# Side-chain swaps in a nanobody against a Sporosarcina protein

The target is an HTH cro/C1-type domain-containing protein from unclassified Sporosarcina.

Target sequence: MDIGKFLRQCRKDHGMKQEELAFALNINQSDVSKIERGEKYPALDIFRNWTVQTQAIDLGIAFLYGTEILNTLPDIINTMSTMVAGIIHLF

Starting nanobody, numbered sequentially rather than by an antibody scheme: EVQLVESGGGLVQAGGSLRLSCAASGSFSLISVNRWYRQAPGKQRELVASIVLGRITFYVDSVKGRFTISRDNAENTLYLQMNSLKPEDTAVYYCWDFDVDGDLEKYWGQGTQVTVSS

Predicted complex (target, then binder):
Amino acid sequence: MDIGKFLRQCRKDHGMKQEELAFALNINQSDVSKIERGEKYPALDIFRNWTVQTQAIDLGIAFLYGTEILNTLPDIINTMSTMVAGIIHLF
Amino acid sequence: EVQLVESGGGLVQAGGSLRLSCAASGSFSLISVNRWYRQAPGKQRELVASIVLGRITFYVDSVKGRFTISRDNAENTLYLQMNSLKPEDTAVYYCWDFDVDGDLEKYWGQGTQVTVSS
């Protein structure tokens, strides 16, 4: 459950170069590289836009839900509904 | 490791309906994404529909209102109900499974042909 590995896979599967994605996200290519290597943690808005730009919003929803480990959240249904609603509004 | 087998393809006249099935060799994960893709001759494979956690559905614009993706966890089967079919829907349709709770592995079916005649 490595967020950097997940996001890199999204970019590669969509056929984007790091430069192209950095431009689309309005961040430096070095930040894209650091995020992918796990040296920098993306803010939530960067994560959302990354999945939008790589056409992987469905995967992003499942990744966020899965990586929170359902048994550790006090209200999984409310948390899931909030994450889905927030991500869906980006479309 | 999951094996996916599509069925239900065939020849149908425009305006008709068809239901595709994708049987999985194991249980779908609770934290999974399933997709249907299609590939027309000479074209790139394209996303058609997605279902997240067996519940949240997404569709490309060209199929909205005509196609419905669903999943039956008891039968271990993903479905694509296709209504109001058009000749441009002619393609090989592929089932796809992604297990978020594992090593981020993707699994493809071998495809089923859908041919829509005018």

Every structure here, and every verdict on whether a swap helps binding, is computed rather than measured.

1. What does V52W do in the binder's CDR2 loop? The variant is predicted to bind worse than the starting design, which remains the baseline. Neither can be placed reliably on the target, so contacts cannot explain the result.

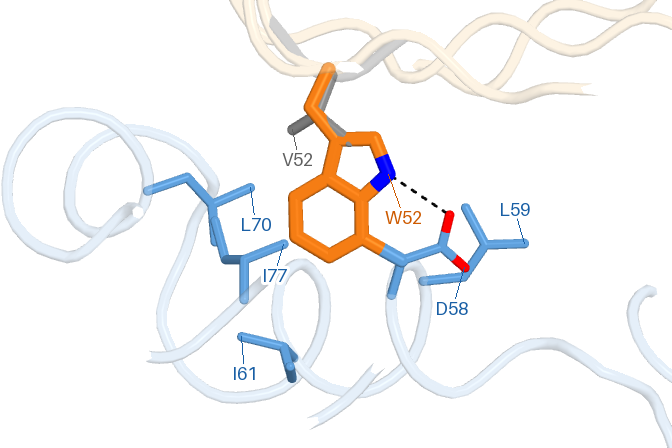
V52W near target Asp58, Leu59 and Ile61, with the old binder overlaid on the new pose, the old side chain gray, the new one orange and target residues blue. Throughout, dashed lines are the polar contacts of just the one model drawn; the discussion ignores those that don't recur across predictions.

2. How does R35G fare in CDR1? Predicted affinity is lower, and the swap is dropped. Glycine removes a long, positively charged side chain, but there is still no trustworthy pose to show what that costs.

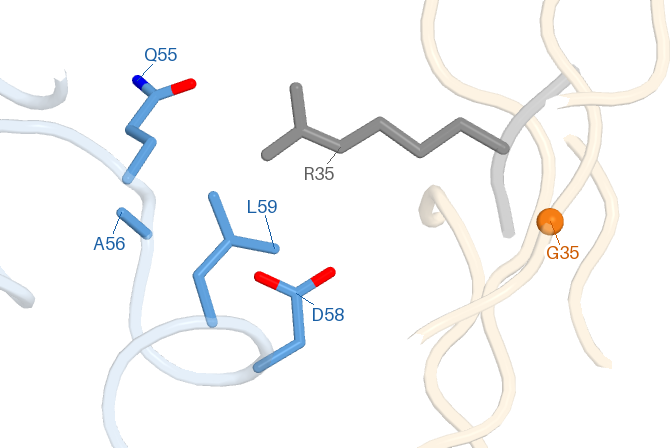
R35G beside target Gln55, Ala56, Asp58 and Leu59.

3. What about R55I + D103G? The modelled interface improves, and this becomes the baseline. The binder now has a credible pose, in which Gly103 in CDR3 grazes target Lys5 and Ile55 in CDR2 has no regular partner. Removing charges or freeing the CDR3 backbone may help, but neither swap can be credited alone.

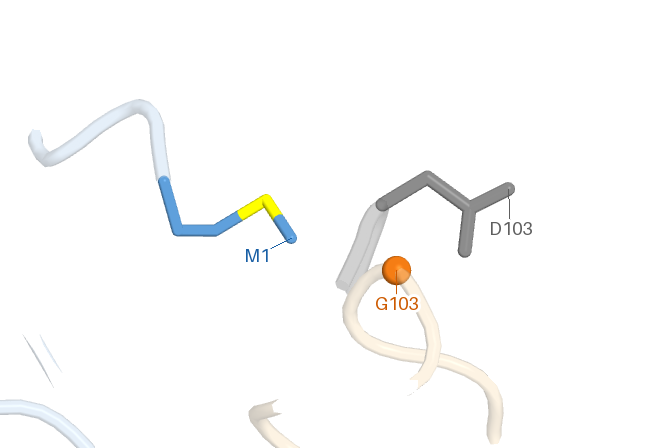
D103G with target Met1.

4. Does V100M + K106R in CDR3 make a difference? Predicted affinity is about the same, so the baseline stays. Binder Met100 keeps valine's contacts with target Ala62 and Phe63 and also reaches Met1 and Phe6. Binder Arg106 preserves the salt bridge to target Asp13. The added contact brings no evident net benefit.

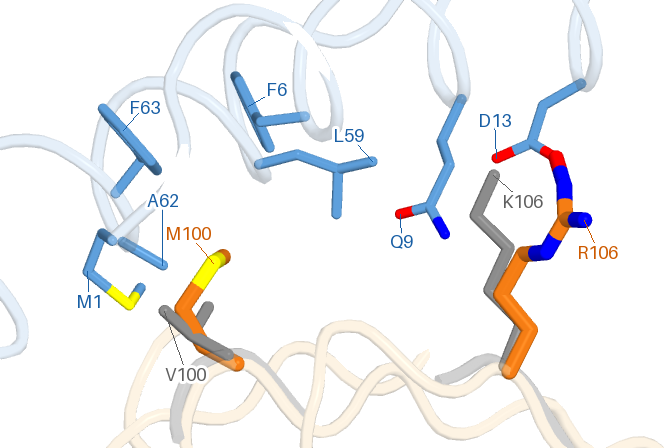
V100M + K106R near target Phe6, Asp13 and Phe63, with the old binder overlaid on the new pose.

5. What happens with L30R in CDR1? The variant is more likely to bind, by the model, and is kept. Leucine had no lasting contact, whereas arginine brushes target Tyr65. Elsewhere, binder Lys64 gains packing and a backbone hydrogen bond with target Phe91, so the benefit may be partly indirect.

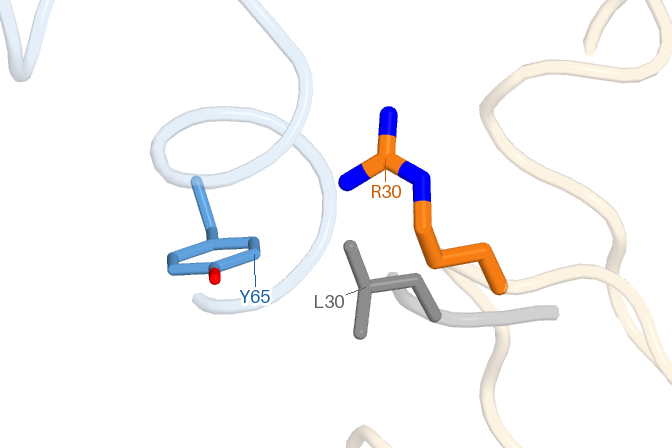
L30R beside target Tyr65.

6. Where does T57P + V100I + K106D lead? It is predicted to bind better, and all three swaps carry forward. Binder Ile100 touches target Phe6 in place of Met1, still meeting Ala62 and Phe63. Binder Asp106 hydrogen-bonds to target Gln9, but exchanges the Asp13 salt bridge for a like-charge pairing. Pro57 in CDR2 has no stable contact. The pose also shifts, bringing binder Arg30 and Ile31 against target Leu70, and this packing may outweigh the repulsion.

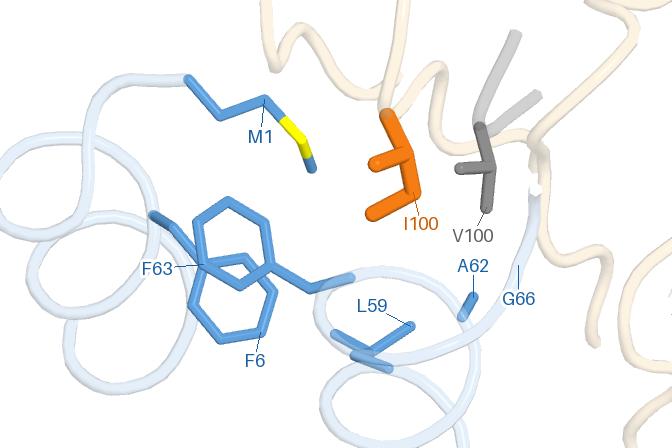
V100I among target Phe6, Ala62 and Phe63.

7. What comes of S29A + V52A + D101E + G102N? The variant is superior by the score and becomes the baseline. Of these positions, only 52 consistently meets the target, and alanine touches target Asp58 and Ala62 more lightly than valine did. Neighbouring binder Leu53 now reaches that same Ala62. The smaller residue may make room for it, though the swaps are not tested separately.

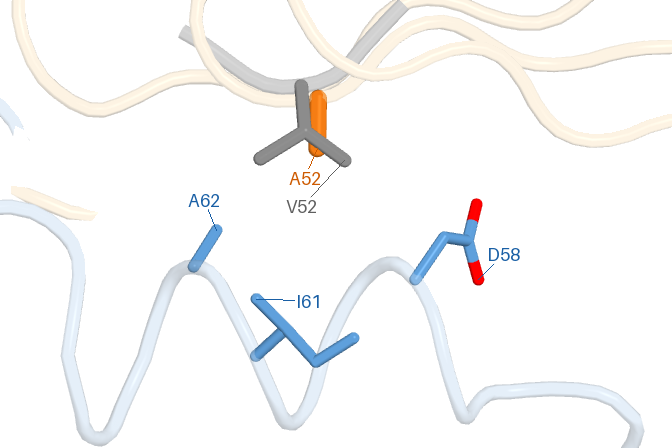
V52A near target Asp58, Ile61 and Ala62.

8. How does CDR1 respond to I31S? The modelled interface deteriorates, so isoleucine stays. Binder Ile31 rests against target Gly66 and Leu70, while serine reaches only Gly66. The pose moves, and binder Arg30 also loses target Leu70. A small polar side chain probably covers this nonpolar stretch of helix too poorly.

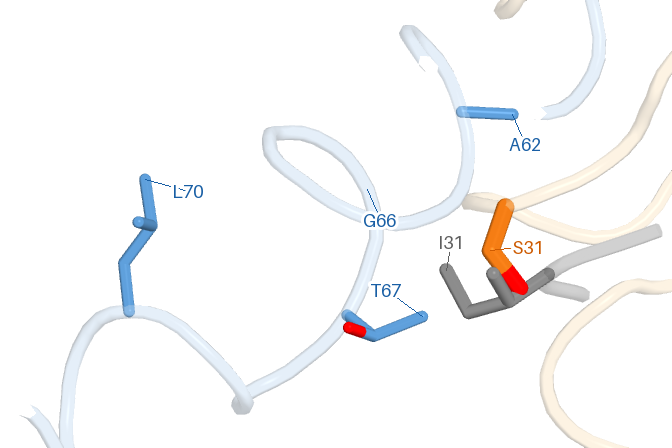
I31S with target Ala62, Gly66, Thr67 and Leu70.

9. Does I56V in CDR2 matter? Predicted affinity is lower, and the baseline is unchanged. Binder Ile56 just reaches target Ile61 and Ile69, while valine, one carbon smaller, holds neither. Those glancing hydrophobic contacts seem to count in this baseline.

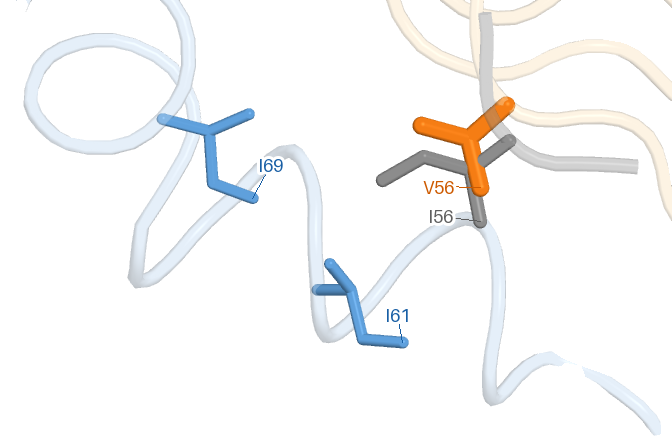
I56V near target Ile61 and Ile69.

10. What is the effect of D106S in CDR3? The variant is predicted to bind better and is adopted. Aspartate held a negative charge close to target Asp13, whereas serine hydrogen-bonds to both that residue and target Gln9. The likely explanation is that a neutral hydroxyl relieves the repulsion while suiting this polar patch.

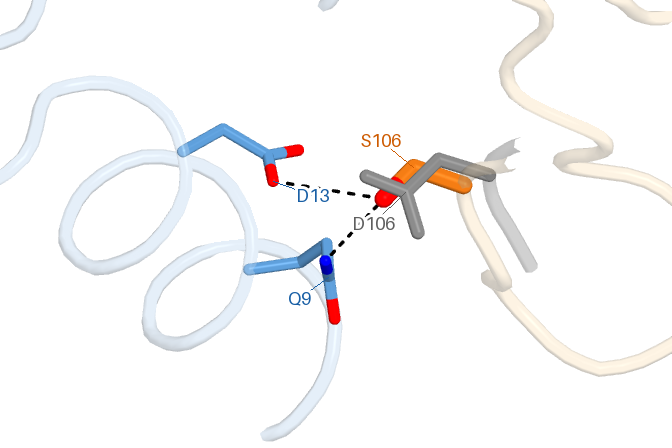
D106S beside target Gln9 and Asp13.

11. How does L53I + I56V + I100S + L104I turn out? It is far less likely to bind, by the model, and is discarded. In the baseline, binder Leu53 lies against target Ala62, Gly66, Ile69 and Leu70, and binder Ile56 also meets that Ile69. Binder Ile100 and Leu104 together cover target Lys5, Phe6, Ala62 and Phe63. The variant has no dependable pose, perhaps because altered branching and a polar serine disturb both hydrophobic patches at once.

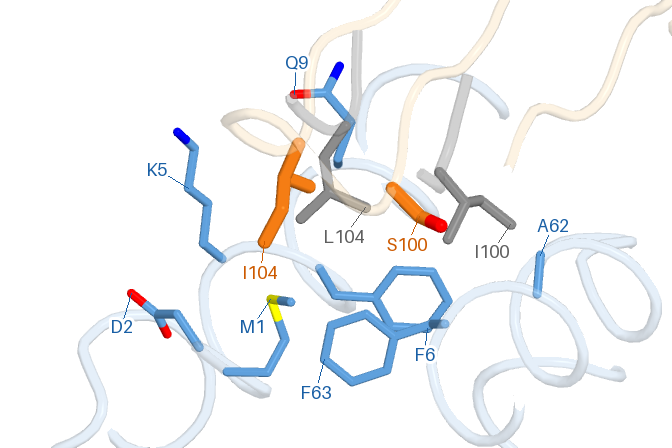
L104I + I100S among target Lys5, Phe6, Ala62 and Phe63.

12. What does L53R + F58Y do in CDR2? Predicted affinity is much lower, and neither swap is kept. Binder Arg53 leaves leucine's nonpolar site for target Thr67, and binder Tyr58 loses phenylalanine's contacts with target Asp58 and Ile61. The binder shifts, plausibly because a charged group is hard to bury where leucine sat, although tyrosine may contribute.

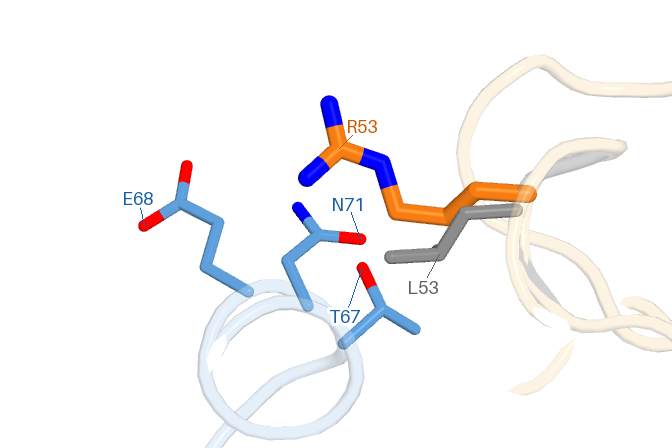
L53R near target Thr67, Glu68 and Asn71, with the old binder overlaid on the new pose.

13. And R30K + R35V + L53M + F98L? The variant is far inferior by the score, so the baseline holds. No convincing pose remains. Previously, binder Arg35 made a salt bridge to target Asp58, hydrogen-bonded to the Gln55 backbone and leaned on Leu59. Binder Phe98 covered target Phe6, Gln9 and Leu59, while binder Arg30 and Leu53 shared target Leu70. With all three CDRs altered, the blame cannot be assigned to one swap.

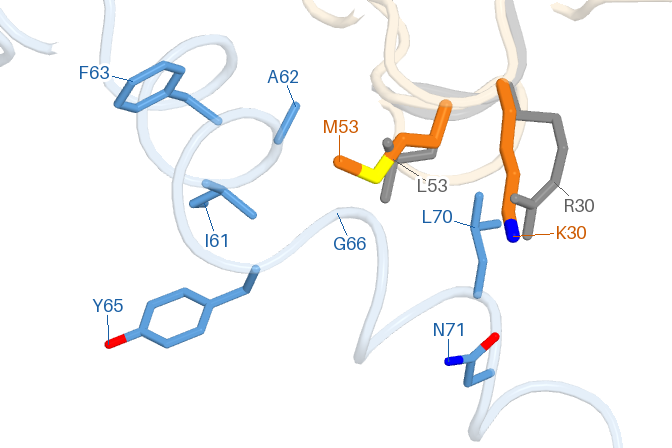
L53M + R30K near target Ala62, Gly66 and Leu70, with the variant overlaid on the earlier design's pose.

14. What does L53R do alone? It is predicted to bind far worse, and leucine stays. Arginine touches target Thr67 and forms a salt bridge with target Glu68, but the pose changes and CDR1 loses contacts with target Asp58, Gly66 and Leu70. This swap is therefore harmful without F58Y. The new ion pair apparently cannot replace leucine's fit against the helix.

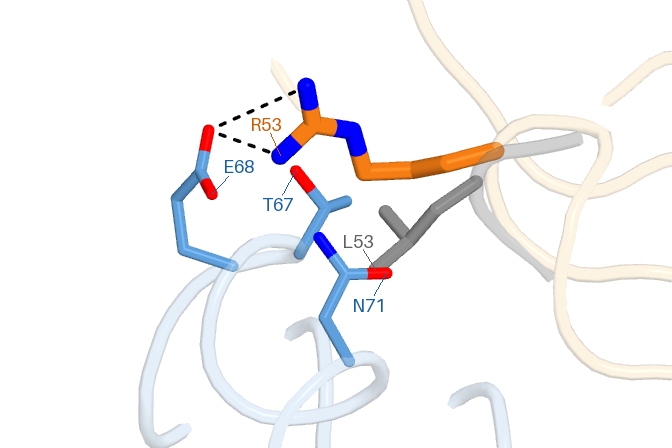
L53R with target Thr67, Glu68 and Asn71, the old binder superimposed on the new pose.

15. What follows from A52S + S106D? The modelled interface deteriorates sharply, and the pair is rejected. Binder Ser52 gains a hydrogen bond to the backbone of target Asp58 and contacts Ala62, but binder Asp106 loses serine's bonds to target Gln9 and Asp13. Undoing the favorable D106S probably explains part of the drop, and a hydroxyl at binder position 52 may add its own cost.

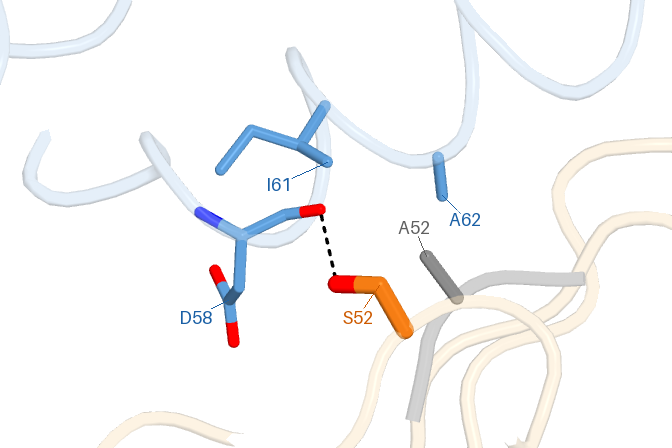
A52S beside target Asp58, Ile61 and Ala62.

16. How does F58N + W96L compare? Predicted affinity is higher, making this the baseline. In CDR2, Asn58 gives up phenylalanine's contacts with target Asp58 and Ile61. In CDR3, Leu96 keeps target Asp13 but loses Leu59. Meanwhile, binder Arg45 gains a hydrogen bond to the backbone of target Asp13, and binder Trp108 settles against the same residue. Removing bulky rings may let the framework approach more closely, though neither swap is isolated.

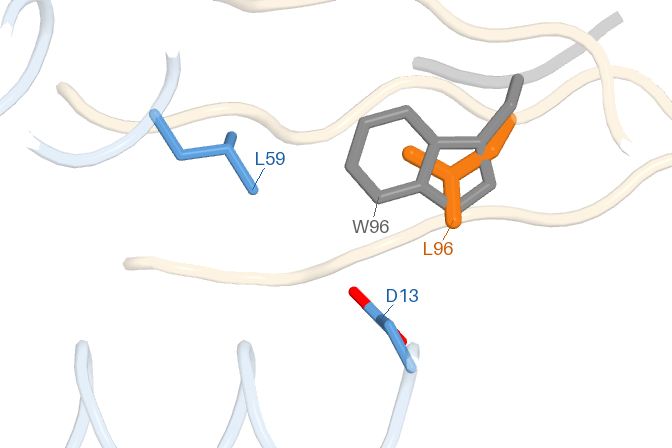
W96L with target Asp13 and Leu59.

17. What results from P57T + I100V + S106K? The variant is much less likely to bind, by the model, and is set aside. All three positions return to their starting residues. Binder Thr57 has no regular partner, Val100 still meets target Ala62 and Phe63, and binder Lys106 forms a salt bridge with target Asp13. However, binder Arg30, Arg45 and Leu47 lose contacts with target Leu70, Asp13 and Gln55 respectively, which suggests a poorer overall fit.

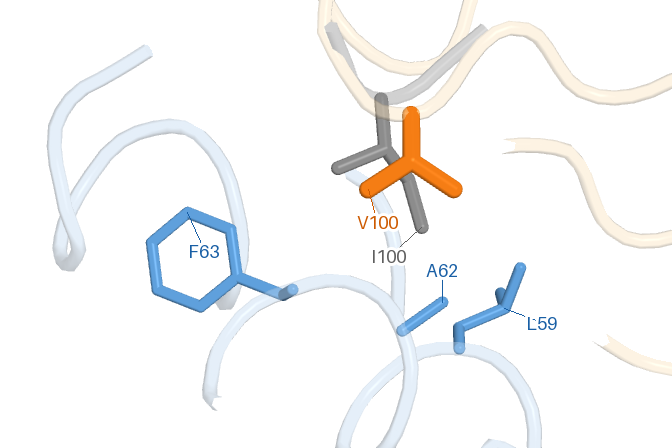
I100V near target Leu59, Ala62 and Phe63.

18. What about R30E + I100V + L104F + S106K? It is predicted to bind much worse, and the baseline stands. Binder Glu30 loses arginine's hold on target Leu70 and Asn71. Binder Phe104 retains target Phe6 but loses Asp2, Lys5 and Phe63. Binder Val100 keeps its partners and Lys106 again pairs with target Asp13, yet the pose shifts and binder Arg35 and Arg45 lose their hydrogen bonds to the target backbone. Any of the swaps could contribute.

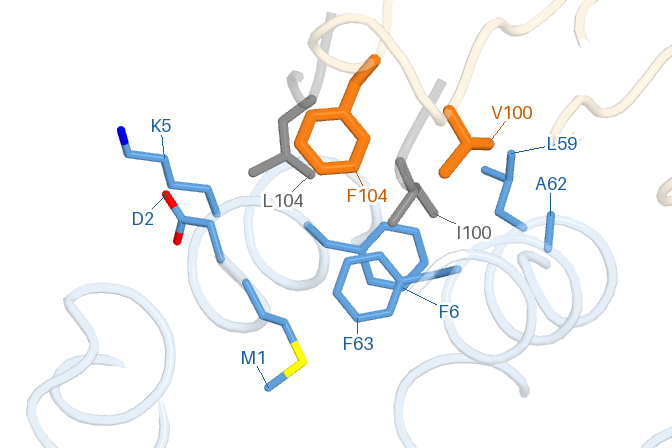
L104F + I100V among target Asp2, Lys5, Phe6, Ala62 and Phe63.

The best design is variant 16, predicted to bind far better than the start. It carries S29A + L30R + V52A + R55I + T57P + F58N + W96L + V100I + D101E + G102N + D103G + K106S.

Final sequence: EVQLVESGGGLVQAGGSLRLSCAASGSFARISVNRWYRQAPGKQRELVASIALGIIPNYVDSVKGRFTISRDNAENTLYLQMNSLKPEDTAVYYCLDFDIENGLESYWGQGTQVTVSS

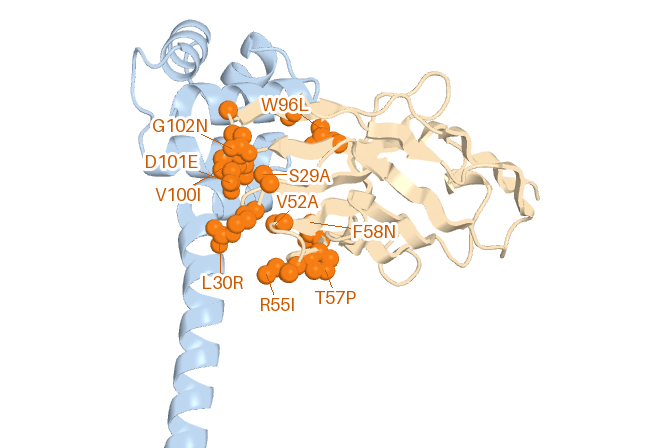
The whole final complex, with the target pale blue, the binder pale orange and side chains that differ from the start as orange spheres.

What does this target want from a binder? The predictions favor well-fitted hydrophobic side chains at the centre. Binder Leu53 and Ile31 cover the helix around target Gly66 and Leu70, and single swaps support both. Binder Phe98, Ile100 and Leu104 cover the patch around target Phe6 and Phe63, though their evidence comes from combined swaps.

Around that core, the predictions favor polar partners: binder Arg35 for target Asp58 and Gln55, Arg30 for target Asn71, Glu105 for target Lys5, and a small, neutral Ser106 for target Gln9 and Asp13. Smaller residues at binder positions 52, 58 and 96 also appear in favored combinations.

The predictions argue against arginine at binder position 53, serine at 31, valine at 56 and aspartate in place of serine at 106. They also discourage trading established packing for a new salt bridge.